# Nanobody swaps against Enterococcus SecB

The target was the protein-export chaperone SecB from Enterococcus.

Target sequence: MDTAPIYFQGYKINSIKYETSDTDVELTEDYKPEIEFGIDEKFEKGTVKITSVMNTANRQITITVSGVFKINKNYTDDKKEILNFLGLNGSAILLPYVRAIVSMLTTLDSNQAIVLPTINVMDLLNQE

Starting nanobody, numbered sequentially along the chain: QVQLQESGGGLVQAGGSLRLSCAASGGDTDFGAMAWFRQAPGKAREFAAGIYSYNGRTDYEDSVKGRFTISRDNAKNTMYLQMNSLKPEDTAVYYCAASKPWMYNTRLSRIKYDYWGKGTQVTVSS

The two are predicted to dock like this:
Amino acid sequence: MDTAPIYFQGYKINSIKYETSDTDVELTEDYKPEIEFGIDEKFEKGTVKITSVMNTANRQITITVSGVFKINKNYTDDKKEILNFLGLNGSAILLPYVRAIVSMLTTLDSNQAIVLPTINVMDLLNQE
Amino acid sequence: QVQLQESGGGLVQAGGSLRLSCAASGGDTDFGAMAWFRQAPGKAREFAAGIYSYNGRTDYEDSVKGRFTISRDNAKNTMYLQMNSLKPEDTAVYYCAASKPWMYNTRLSRIKYDYWGKGTQVTVSS
């Protein structure tokens, strides 16, 4: 298993804000999560944090999830390359969790879950 | 020691233009992102424009979008802010900022900028 640049170590939910309104809220037309990622000074650990804001019908949802990754120095020691893997692959690992959490939350007070659309992580990070 | 030096500020009449420069020197200038912040009298410092080093992607505060253009010359380690159609509310001290290459955020305004210049005054008279 030393063929991967990063190894997922787990995630946590940092915050959930779920608000309802008596009136309809503006629907989210273009789902674009905020993604923050970086590596520590010892080049041993990476973190990815995703903040998503979703507005639909009378619900406004903000969720923040973070993940921790072990950096495989045997794969590369180039910090820029590891940052690219964290941004692309790390985000791709975390986004399904955000999607699942939103789906579960939105079934609690309605009979239809919201399913977040898939996104092109490459386009979101503007990296090629 | 990384040093950021702003230049190009001054007094200009409303509707005019200025070009700010931020030269980076000393230490490791391999930044993740660079940005311009501004602080008007009595107000908090706010993001105006930013640029990522790796792909050149830019972002702007809504009130300057379409009037300001950020750019970078990698060979000279210099970032520029072209400010057109200036308004009195653009009067502020403009600060250059840069981040370490170890941190990235898809929102340029939310990046932790580690290095800061001392600022250059821009005054727009009516």

All structures and binding outcomes here were computed predictions, and none was measured.

## 1. D30Q and Y104F

Swapping in D30Q in CDR1 and Y104F in CDR3 was predicted to be deleterious. Binder D30 had no steady contact, whereas Y104 paired its backbone with target F37, packed against it, and hydrogen-bonded to the backbone of target L125. Losing the tyrosine hydroxyl may have removed that last bond, but the mutant had no reliable pose to confirm this.

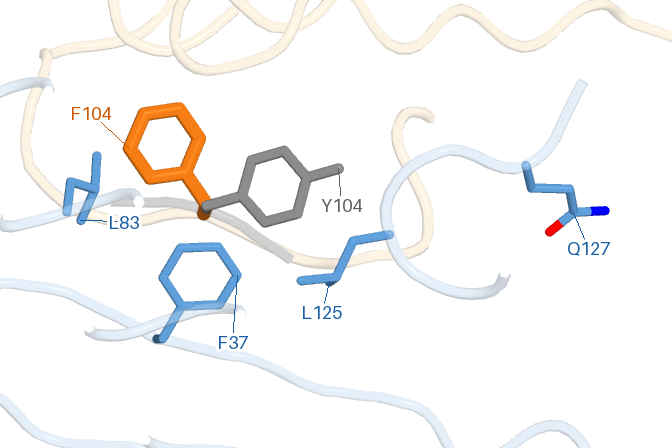
Y104F beside target F37 and L125, with the old side chain gray, the new one orange and target residues blue. Throughout, dashed lines are the polar contacts of just the one model drawn; the text counts only contacts that most of the models share.

## 2. Y54F and M103F

Y54F in CDR2 with M103F in CDR3 was predicted to be neutral. Binder position 54 went from no steady contact to grazing target F37 and N84. Binder M103 had only brushed the target strand at E36 to G38, while F103 rested on G38. These modest contacts apparently added little, and neither swap was kept.

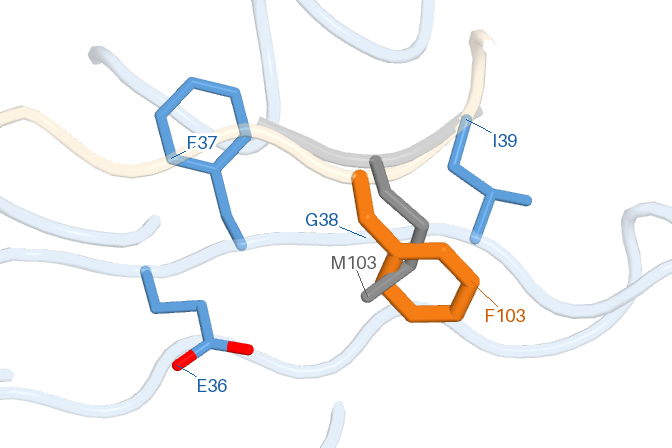
M103F along target E36, F37, G38 and I39.

## 3. W102Q and T106M

The CDR3 swaps W102Q and T106M were expected to hurt greatly. Binder W102 had made a backbone hydrogen bond with target I39 and packed against I39 and K79, while binder T106 bonded to and lay against target I35. The mutant could not be placed confidently. Glutamine lacks the broad indole surface and methionine lacks threonine's strand-favoring branch, so either might have loosened the pairing.

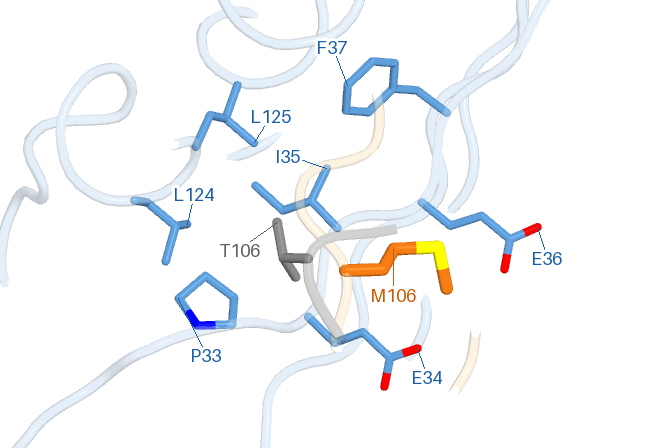
T106M laid onto the parent pose, near target E34, I35 and L125.

## 4. R57K, W102R and N105G

R57K, W102R and N105G together were predicted to be damaging. In the parent sequence, CDR2 residue R57 lay against target N126, and binder N105 hydrogen-bonded to target E34 and E36. Glycine removed that side chain, and R102 would have put a positive charge near target K79. With no dependable pose, both explanations remained tentative.

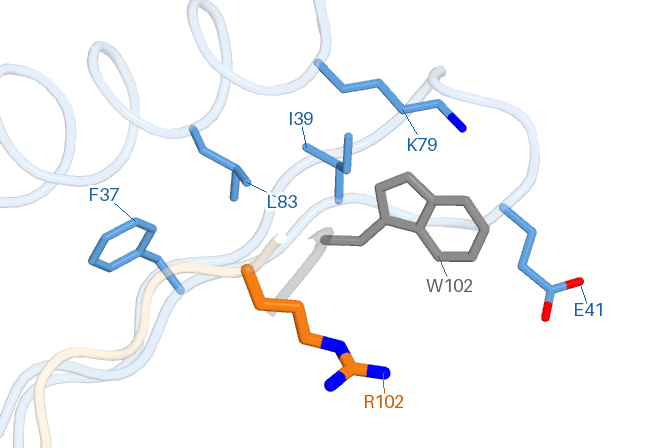
W102R laid onto the parent pose, near target I39, K79 and L83.

## 5. R57K and R110T

The mutant carrying R57K and R110T was expected to hurt binding. Binder R110 had formed a salt bridge with target E34, which neutral threonine cannot replace. Lysine at 57 kept its charge but may have fitted target N126 less well. The new pose was uncertain.

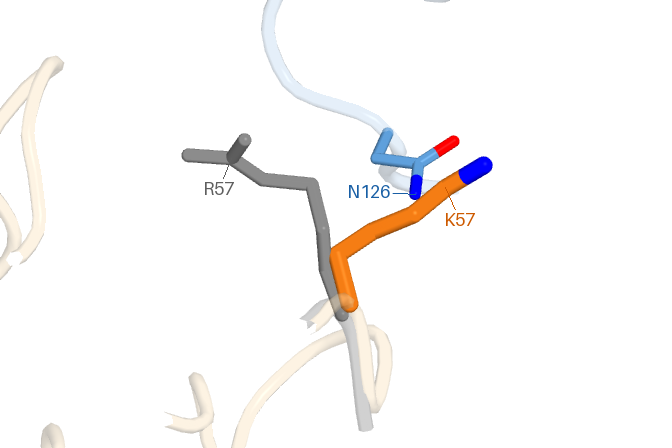
R57K laid onto the parent pose, beside target N126.

## 6. R57L and N105W

Combining R57L with N105W was predicted to be deleterious. Both put hydrophobic side chains where the binder had met polar target residues: N126 for position 57, and E34 and E36 for position 105. That mismatch was a plausible cause, although the new contacts could not be resolved.

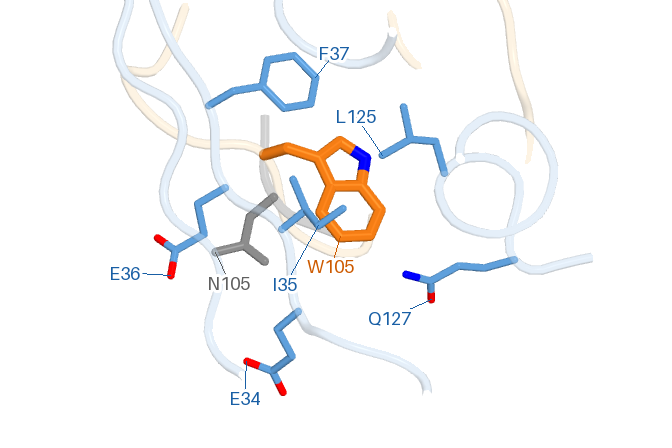
N105W near target E34, I35 and E36.

## 7. Y104Q and N105K

Y104Q with N105K was predicted to be severely damaging. Lysine might have complemented target E34 and E36, but it replaced an asparagine already bonded to both, and glutamine removed the ring that had lain against target F37. No convincing pose emerged, and the starting design remained the parent sequence.

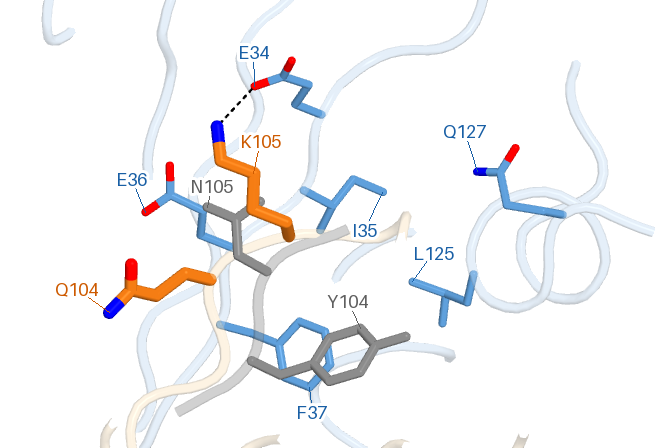
Y104Q and N105K with target E34, E36, F37 and L125.

## 8. R57Y and P101L

R57Y and P101L were expected to help. Binder Y57 kept the packing against target N126 and added a hydrogen bond to it. Binder P101 had grazed target L83, while L101 had no steady partner.

The pose also shifted: binder D30 gained a salt bridge with target K79, and binder Y54 settled against target F37 and L83. In exchange, binder N105 lost its contacts with target E34, and T106 stopped packing on target I35. The new bond or a loop freed from proline could have driven the shift. Both swaps entered the parent sequence.

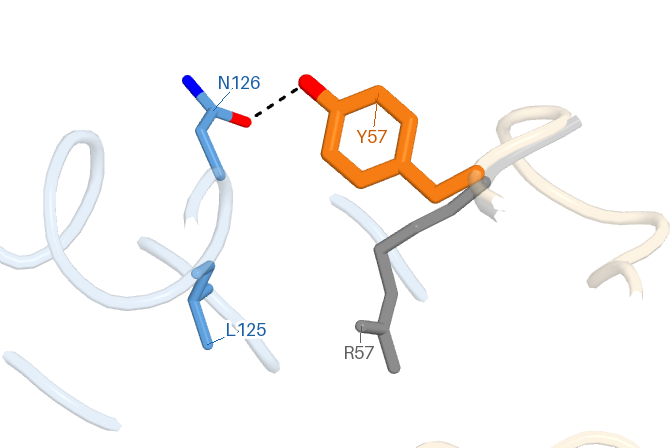
R57Y near target L125 and N126, with the old binder laid onto the new pose.

## 9. Y54Q, M103D and Y104W

The swaps Y54Q, M103D and Y104W were predicted to be strongly deleterious. Binder Y54 had covered target F37, K80, L83 and N84; M103 had met target E36; and Y104 had fitted among target I35, F37 and L125. A lost ring, repulsion from E36 or an oversized indole could each have contributed, as the mutant had no trustworthy pose.

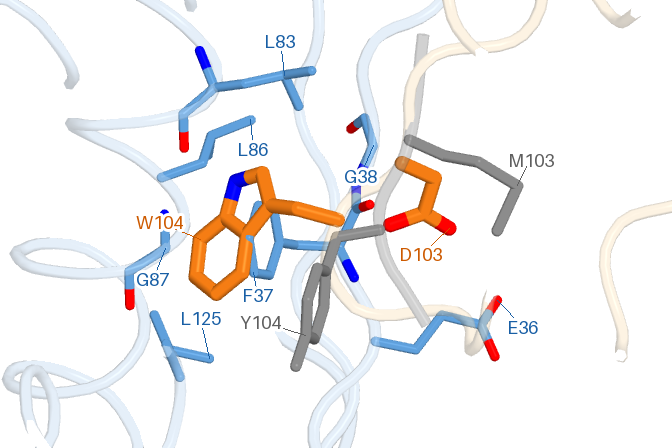
Y104W and M103D laid onto the parent pose, near target E36, F37 and L125.

## 10. Y54F, M103Q and N105T

Together, Y54F, M103Q and N105T were predicted to be advantageous. Binder F54 retained tyrosine's packing partners, suggesting that the hydroxyl was dispensable. Binder Q103 gave up packing on target E36 and only skimmed F37, G38 and L83, while T105 packed against E36 where asparagine had hydrogen-bonded. Elsewhere, binder T106 gained packing on target E34, and Y104 lost it on target I35.

Threonine's preference for strands may have helped, but the contacts singled out no cause. All three swaps were carried forward.

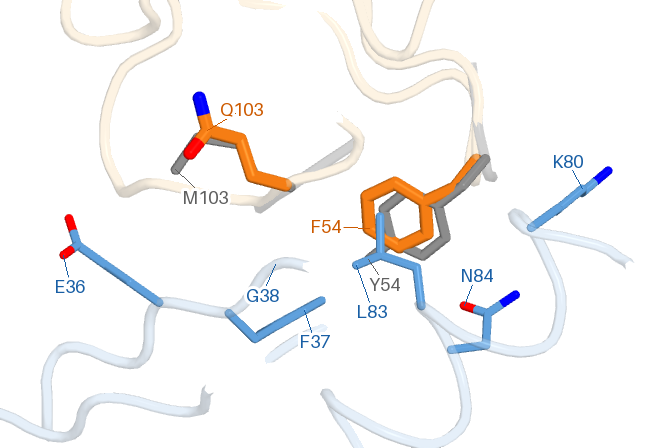
Y54F and M103Q with target E36, F37, K80, L83 and N84.

## 11. Q103V and T106Y

Q103V with T106Y was predicted to be tolerated, without a gain. Binder V103 sat more firmly on target G38, and Y106 traded threonine's hydrogen bond to target E34 for packing across E34 and E36. Binder T105 gained a hydrogen bond to E36. The changes seemed to balance, and the parent sequence stayed.

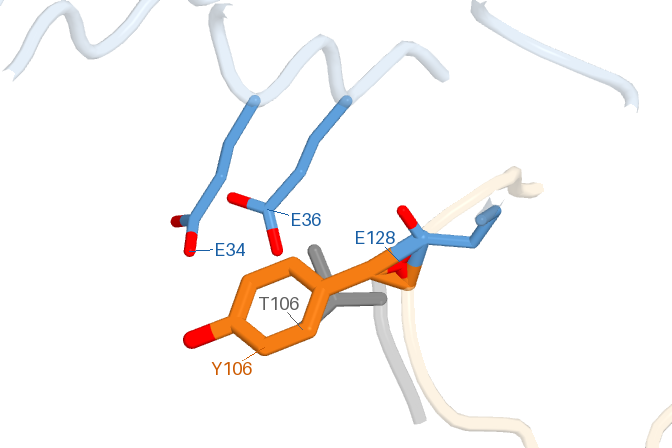
T106Y near target E34, E36 and E128.

## 12. T105F and R110P

T105F and R110P were expected to hurt substantially. Proline removed the charge through which binder R110 had bridged to target E34 and E36, and may have distorted the loop. Phenylalanine put a large nonpolar ring where T105 had fitted against that same E36. The mutant's placement was unresolved.

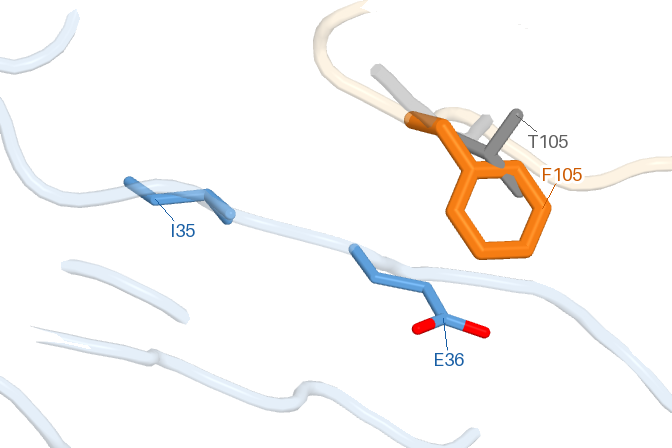
T105F beside target I35 and E36.

## 13. F54L and W102F

Introducing F54L and W102F was predicted to be highly damaging. Both original binder rings had leaned on the target helix at K80 and L83, with W102 also reaching target I39 and K79. The smaller replacements gave no reliable pose, suggesting that hydrophobicity alone was not enough at one or both positions.

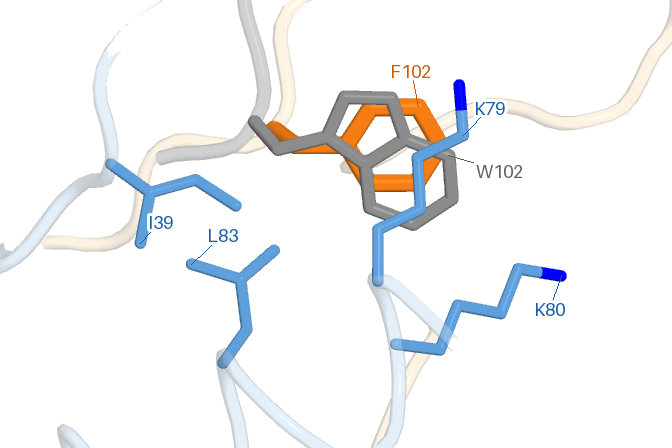
W102F among target I39, K79, K80 and L83.

## 14. F54W and Y104P

The F54W and Y104P mutant was predicted to be severely deleterious. Proline lacks both a backbone amide hydrogen for pairing with target F37 and an aromatic ring to cover F37 and L125. Tryptophan may also have crowded the site that binder F54 had filled. No confident model was available to separate these effects.

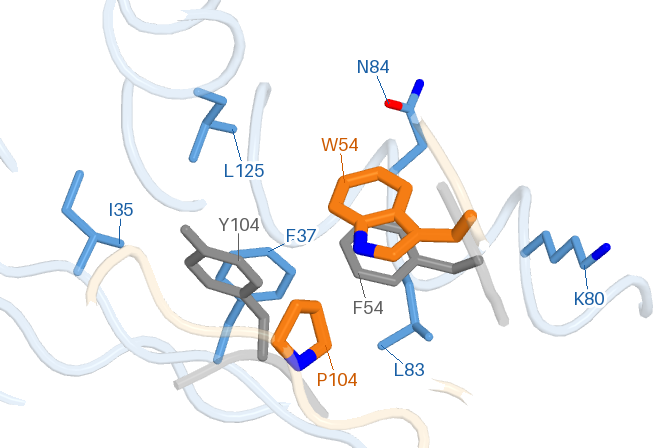
F54W and Y104P with target F37, K80, L83 and L125.

## 15. F54Y and Y104F

F54Y paired with Y104F was expected to hurt badly. Both binder rings had packed against target F37, and moving a hydroxyl between them left the pose uncertain. Y54 had been accommodated in an earlier parent sequence, whereas Y104F also featured in mutant 1, so suspicion fell on position 104. However, Y104F was never tried alone, and the parent's contacts showed no hydroxyl bond to explain so large a loss.

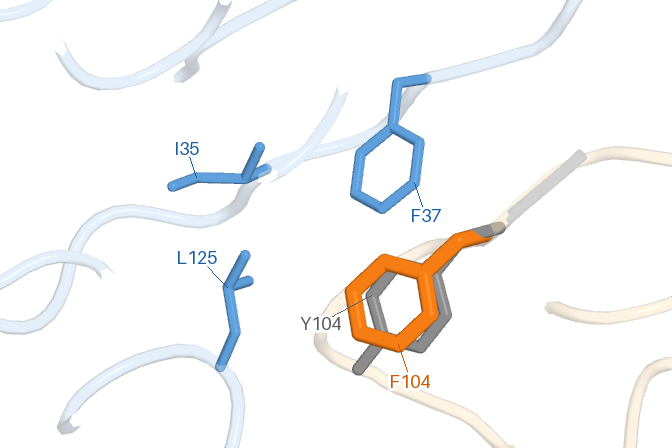
Y104F near target I35, F37 and L125.

## 16. T106K and K112R

The CDR3 swaps T106K and K112R were predicted to be beneficial. Binder T106 had bonded to and packed against target E34, which K106 only brushed. Binder K112 had no steady partner, but R112 formed a salt bridge with target E41. Arginine's broad, charged tip plausibly supplied the gain, though its effect was not isolated. Both swaps were kept.

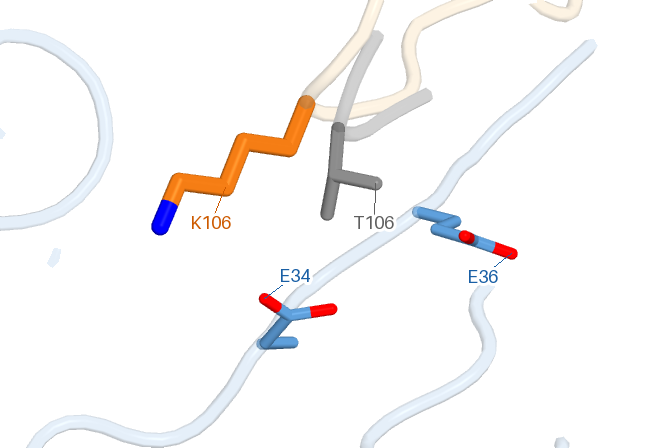
T106K beside target E34 and E36.

## The final design and what the target favored

Mutant 16 was the overall best and was predicted to bind far better than the start. It carried Y54F, R57Y, P101L, M103Q, N105T, T106K and K112R.

Final sequence: QVQLQESGGGLVQAGGSLRLSCAASGGDTDFGAMAWFRQAPGKAREFAAGIYSFNGYTDYEDSVKGRFTISRDNAKNTMYLQMNSLKPEDTAVYYCAASKLWQYTKRLSRIRYDYWGKGTQVTVSS

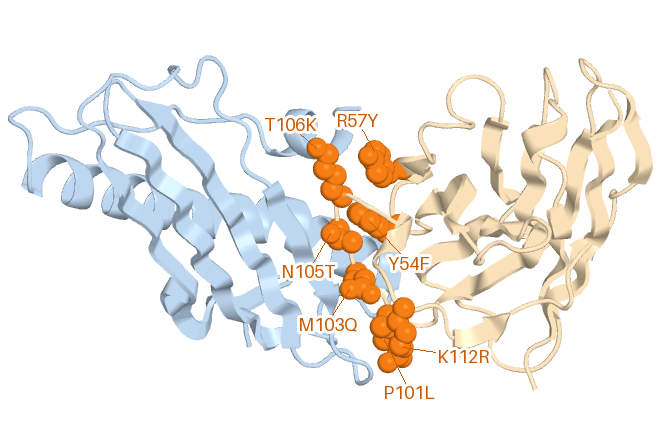
The final complex, with the target pale blue, the binder pale orange and side chains that differ from the start as orange spheres.

The predictions favored a CDR3 paired along the target strand. In the confidently modelled final interface, the backbones of binder W102 and Y104 bonded to target I39 and F37. Tryptophan at 102, tyrosine at 104 and phenylalanine at 54 together covered target F37, L125 and the helix face from K79 to N84.

Around this aromatic core, the predictions favored complementary charges, with binder D30 opposite target K79 and binder R112 opposite target E41. A small polar threonine at 105 bonded to target E36, and leucine at 101 packed against E41. Tyrosine at 57 arrived with a predicted gain but was not among the final main contacts. Binder positions 103 and 106 accepted varied side chains.

The predictions argued against replacing binder W102 or Y104, even conservatively, and against losing the ring at 54, adding a bulky aromatic at 105 or removing the charge at 110. Each of these warnings came from swaps made in combination.